A leucine lies among the lysines and arginines of the last helix of the target, a YkgJ family cysteine cluster protein from the Asgard group, making a nonpolar spot on a positively charged surface.

Target sequence: MKSVSLGGVCADFTCAICCKDTKMMLSLDDIEKIEKLEYKKNDFCFLDEDGYFKLCNINGNCFFLVDNKCQIYADRPQGCKFYPIIFDLDLNKASLDNDCPLIHTISEKTLQSFTKDLKKFVRSLLREKAND

Starting minibinder, 87 residues: NSEEEIKKVLKVLSKILKEVVEEMKAEGKKLDPAEVFNLMFNRYLELMEEEDDIKESVIARNILSEAKKNFGPDQIPSLLEFLKSLQ

All structures here, and all verdicts on whether a change helps, harms or preserves binding, are computed rather than measured.

The leucine is target L126, which binder F41 approaches from helix 2 and V58 from helix 3. Nearby, binder I54 rests among target F87, L89, K119, V122 and R123, while D52, in the binder's connecting loop, pairs with K119 and R123.

## Mutant 1: R61L

With R61L, in helix 3, predicted affinity rises. The arginine hydrogen bonds to target N131 and the backbone of K129, but holds its positive charge close to that lysine. Leucine instead lies against target L126, K129 and A130. Binder F41 also reaches A130, while binder K69 loses its salt bridge to target D132. Nonpolar packing and relief from repulsion probably outweigh the lost polar bonds. This mutant becomes the working design.

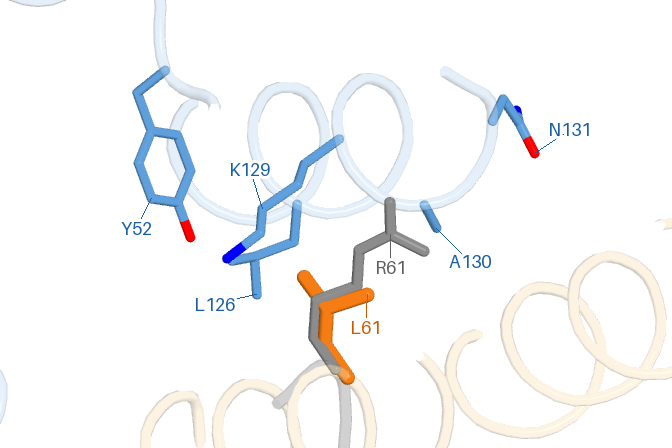
R61L beside target L126, K129, A130 and N131, with the old side chain gray, the new one orange and target residues blue. Throughout, dashed lines are the polar contacts of just the one model drawn; some don't hold up in repeat predictions, and the text doesn't count them.

## Mutant 2: K55Y

K55Y leaves predicted affinity about level. This helix 3 lysine leans on target L89 and forms a salt bridge with D90, whereas tyrosine only grazes L89. The bridge apparently adds little, as is common for ion pairs exposed to water. The working design keeps K55.

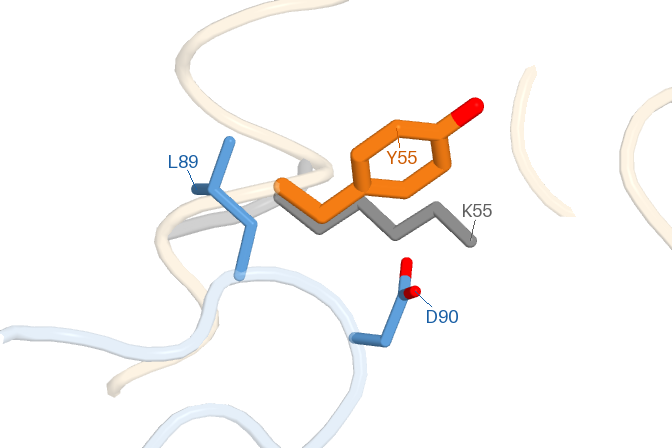
K55Y with target L89 and D90.

## Mutant 3: K55W

The predicted effect of K55W is also neutral. Tryptophan preserves the packing against target L89 but cannot pair with D90. A larger nonpolar surface seems to offer no net advantage here, and lysine stays.

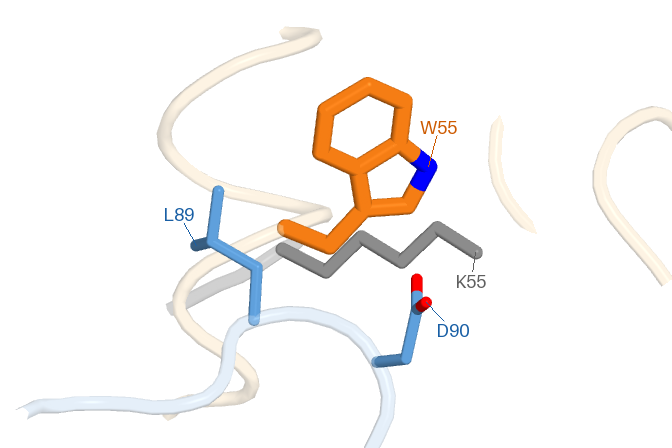
K55W next to target L89 and D90.

## Mutant 4: L45M

L45M, in helix 2, is expected to bind about as well as the working design. Leucine touches target R127, and the longer methionine extends to R123 as well, but binder N42 loses its hydrogen bond to R127. Gain and loss may cancel, and the change is not kept.

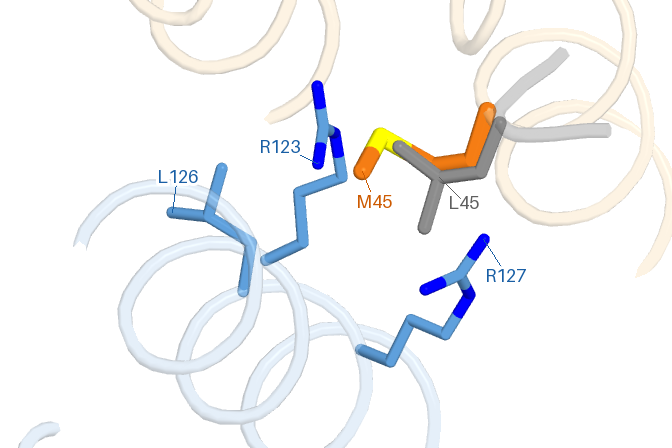
L45M with target R123, L126 and R127.

## Mutant 5: E49M

The loop change E49M makes no clear difference in silico. Glutamate only brushes target R123, and methionine finds no lasting partner, so there is little side-chain contact to lose or gain. E49 remains.

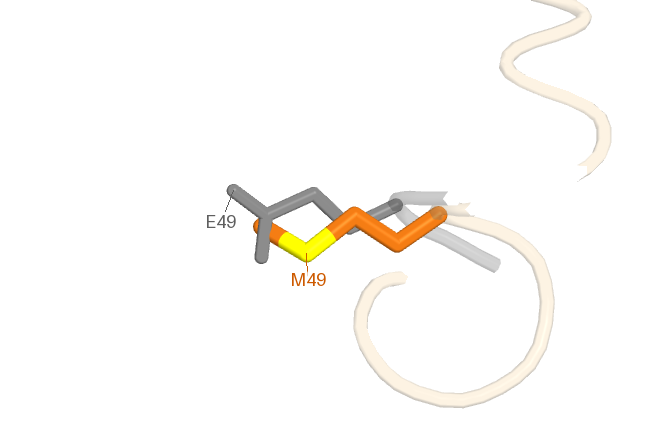
E49M, with no target residue near enough to be drawn.

## Mutant 6: D52E and I54V

Combining D52E and I54V gives a mutant predicted to bind more weakly. Glutamate retains the backbone hydrogen bonds with target N92 and K119 and the salt bridge to K119, but drops the bridge to R123. Valine, at the start of helix 3, still meets target F87, L89 and K119, and touches V122 in place of R123. This pair alone cannot show which change is responsible, and neither is kept.

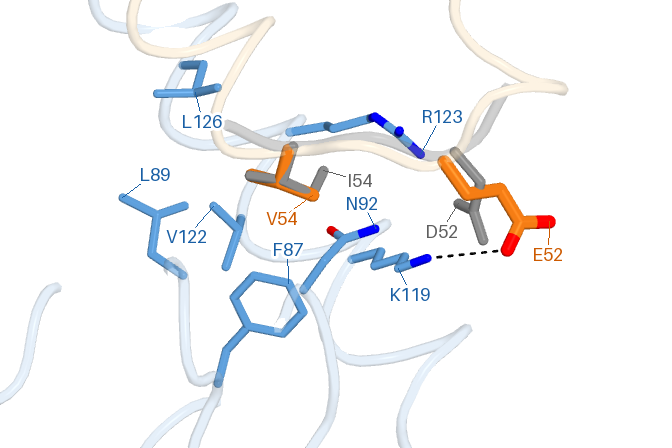
D52E and I54V among target F87, L89, N92, K119, V122 and R123.

## Mutant 7: L45M and I54V

When I54V is paired with L45M, predicted affinity holds steady. Valine again exchanges target R123 for V122, while methionine adds packing and a backbone hydrogen bond with R123. Binder S57 bonds to R123 and binder V58 reaches target L89, but the links from binder N42 to R127 and from D52 to R123 disappear.

Since valine is tolerated here, D52E may have caused the previous decline, although these new contacts could be masking a cost of valine. The working design still carries only R61L.

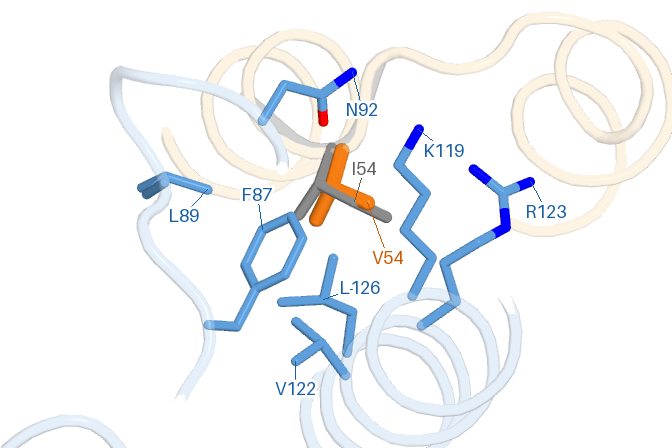
I54V with target F87, L89, K119, V122 and R123.

## Mutant 8: D52G and V58I

The mutant bearing D52G and V58I outperforms the working design in silico. Glycine gives up the salt bridges to target K119 and R123, yet keeps the backbone hydrogen bonds with N92 and K119. Elsewhere in the binder's loop, E50 gains a salt bridge to target K116 and E49 a backbone hydrogen bond with R123. Isoleucine, a carbon larger than valine, spans target L89 as well as L126.

A more flexible loop, fuller packing or both could explain the gain. Both changes are carried forward.

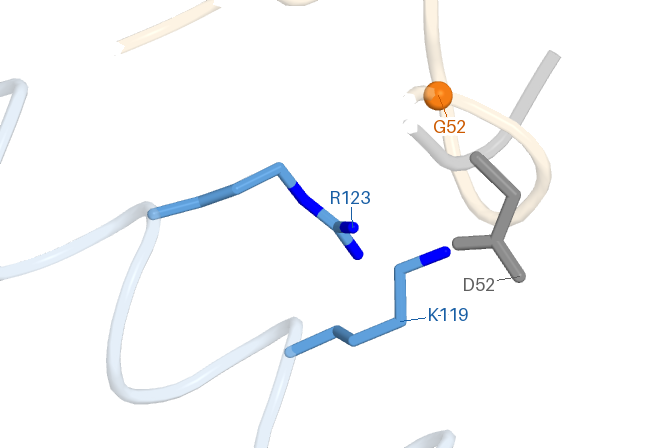
D52G beside target K119 and R123.

## Mutant 9: D53E

D53E neither raises nor lowers predicted affinity appreciably. Either acid rests against target N92 from the loop. Binder E50 loses its hold on target K116, and binder N38 its hydrogen bond to target N131, which suggests that neither link is essential. D53 is retained.

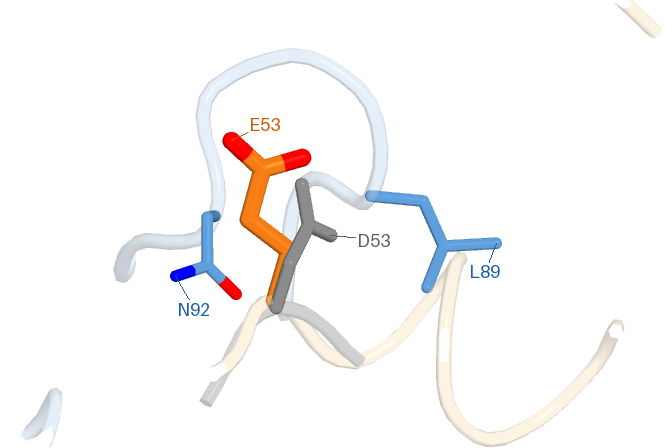
D53E near target L89 and N92.

## Mutant 10: I54D

I54D performs on a par with the working design in silico. Isoleucine fits against target F87, L89, K119 and V122. Aspartate keeps the F87 contact and the backbone hydrogen bond with N92, and forms salt bridges with K119 and R123. Because this patch is both nonpolar and basic, charge pairing can plausibly replace the lost packing. Isoleucine stays.

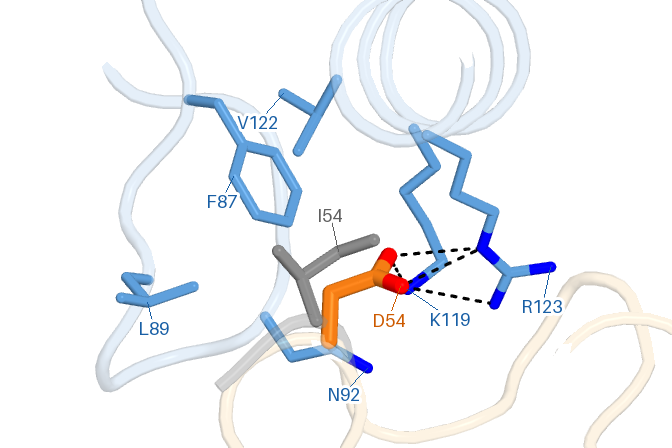
I54D among target F87, L89, N92, K119, V122 and R123.

## Mutant 11: E51Q and L61K

Predicted affinity falls with E51Q and L61K. Binder residue 51 only skims target N92 and K119 in either form. Lysine at 61 hydrogen bonds to the backbone of target L126 and still touches K129, but loses leucine's packing with L126 and A130. Binder F41 also parts from A130. The return of positive charge beside K129 and the reduced packing make L61K the likelier cause, though it is not tested alone. Both changes are discarded.

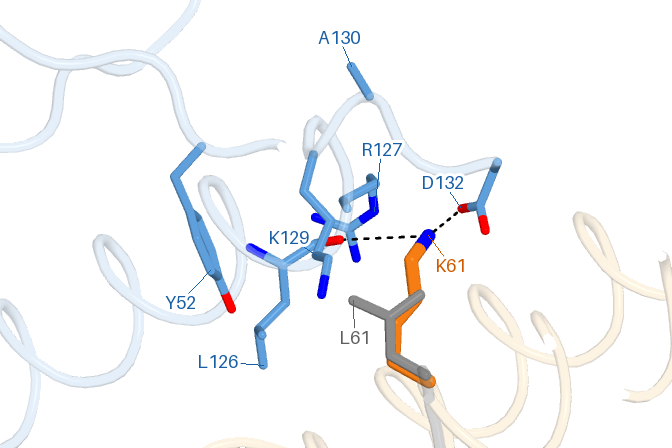
L61K with target L126, R127, K129 and A130.

## Mutant 12: I54R

I54R is expected to be a far weaker binder. The mutant cannot be placed reliably on the target, so its contacts are unknown. Arginine would bring bulk and positive charge to the space that isoleucine fills beside target K119 and R123, making crowding and repulsion reasonable guesses. The change is dropped.

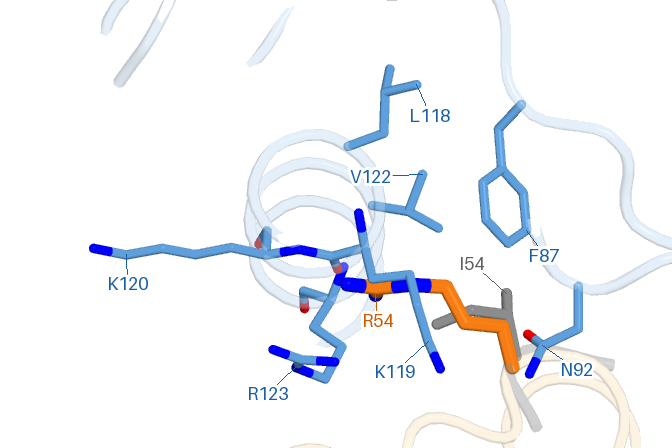
I54R laid onto the earlier design's pose, with target F87, K119, V122 and R123.

## Mutant 13: N42A and I54E

The predicted effect of N42A with I54E is strongly negative, and again no trustworthy complex emerges. Binder N42, in helix 2, hardly reaches target R127 beforehand, so suspicion falls on the closely surrounded position 54. Negative charge alone is a poor explanation, since aspartate is tolerated there. Glutamate's extra length may not fit, but N42A could also contribute. Neither is adopted.

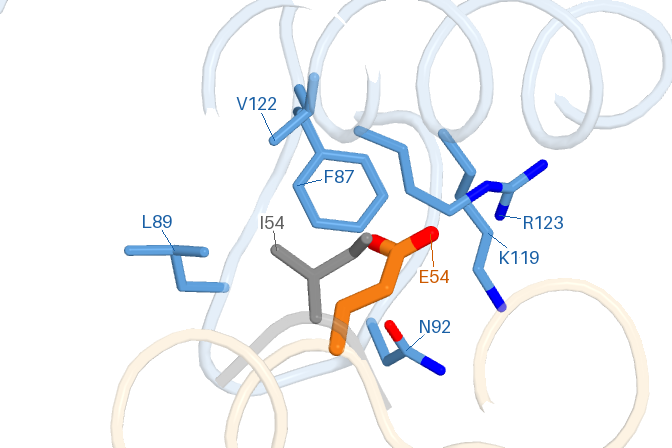
I54E superimposed on the earlier design's pose, with target F87, L89, K119 and R123.

## Mutant 14: S57E

S57E, in helix 3, is predicted to bind more tightly. Serine makes only glancing contact with target L126, whereas glutamate reaches R123 and forms a salt bridge. Binder G52 adds a backbone hydrogen bond with R123 and binder F41 meets target R127, although binder L45 leaves R123. The likely benefit is an acidic partner for the arginine that once paired with D52. S57E joins the working design.

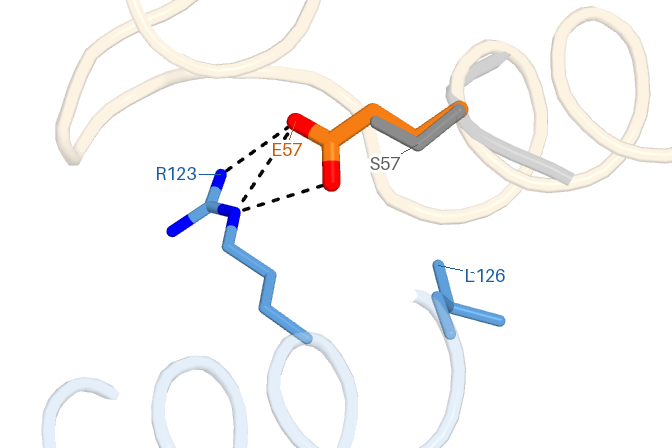
S57E beside target R123 and L126.

## Mutant 15: F41A

With F41A, predicted affinity falls steeply. The phenylalanine ring on helix 2 covers target L126, R127 and A130, while alanine scarcely reaches A130. Binder L45 now touches L126, but binder L61 loses target K129. The ring appears to supply a broad nonpolar contact that its neighbours cannot replace, and F41 is kept.

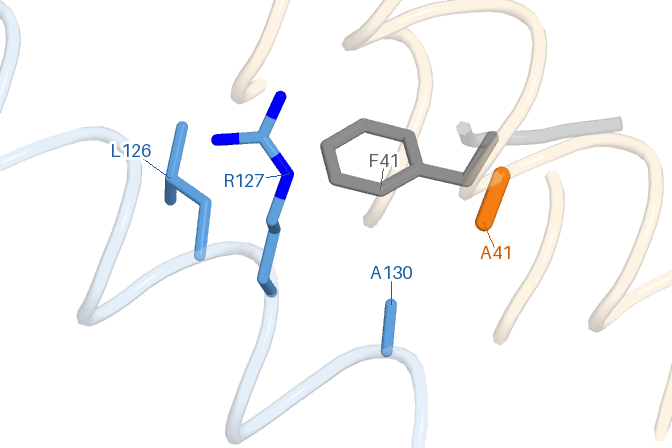
F41A facing target L126, R127 and A130.

## Mutant 16: S65E

S65E leaves predicted binding essentially unchanged. Farther along helix 3, serine is only just in touch with target K129, while glutamate lies along it and forms a salt bridge. Binder F41 meanwhile loses contact with target R127, which may offset the new pair. The working design retains serine.

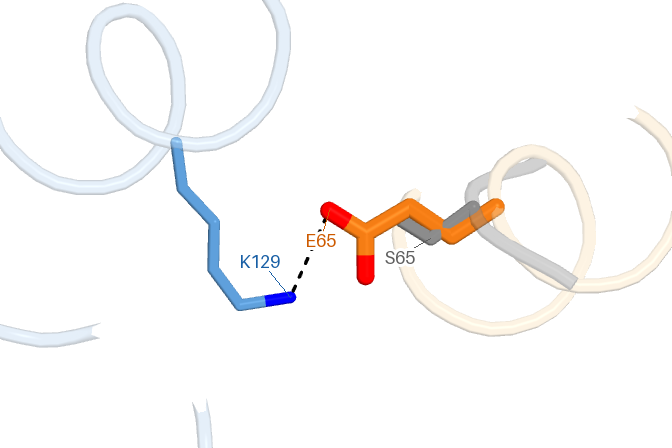
S65E with target K129.

## Mutant 17: I6E and E57P

The mutant with I6E and E57P underperforms by a wide margin in silico. Proline touches target L126 but removes the salt bridge to R123, and binder I54 slips away from target L89 and K119. Lacking an amide hydrogen, proline may also distort helix 3. Binder position 6, in helix 1, has no stable target contact in either form, though a charge there could disturb the fold. The effects cannot be separated, and both changes are rejected.

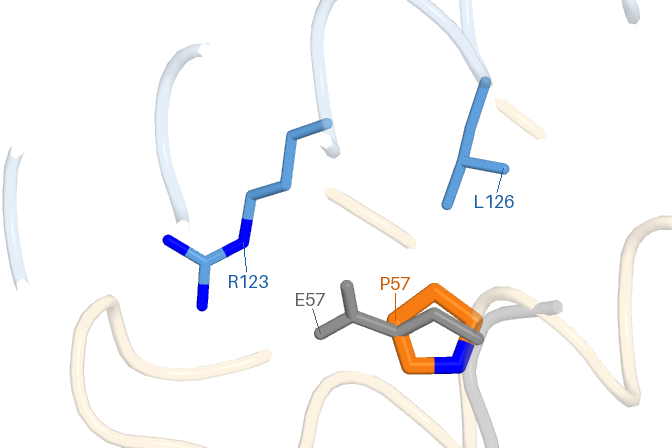
E57P near target R123 and L126.

## What this target wants from a binder

The best design is mutant 14, which carries D52G, S57E, V58I and R61L. It is predicted to bind far more tightly than the starting design, and its interface is modelled with confidence.

Final sequence: NSEEEIKKVLKVLSKILKEVVEEMKAEGKKLDPAEVFNLMFNRYLELMEEEGDIKEEIIALNILSEAKKNFGPDQIPSLLEFLKSLQ

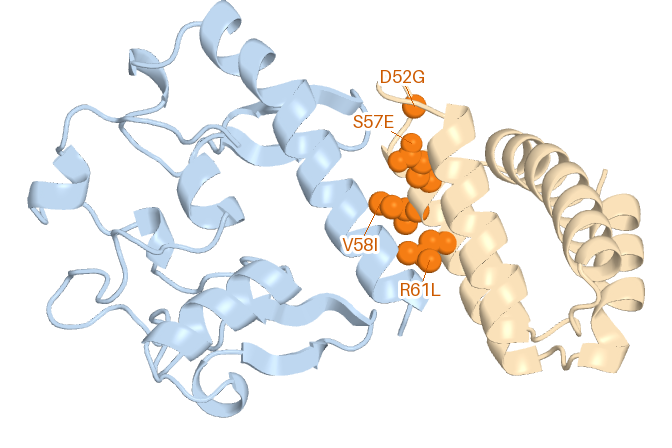
The final complex, with the target pale blue, the binder pale orange and side chains that differ from the start as orange spheres.

The predictions favor a nonpolar cover around target L126, made of a large ring at binder position 41, leucine at 61 and isoleucine at 58. At binder position 54, isoleucine suits the patch around target F87 and L89, with aspartate tolerated and valine acceptable in one pairing. Along the target's basic helix, they favor glutamate at binder position 57 to pair with R123, and a loop whose backbone bonds to N92, K119 and R123. Glycine at 52 and isoleucine at 58 are supported only as a pair.

The substitutions tried singly at binder positions 45, 49, 53, 55 and 65 make little predicted difference, even when they make or break a salt bridge. The predictions argue against removing the ring at 41 or placing positive charge at 54 or 61. Less certainly, because each comes with another change, they also disfavor glutamate at 6, 52 or 54 and proline at 57.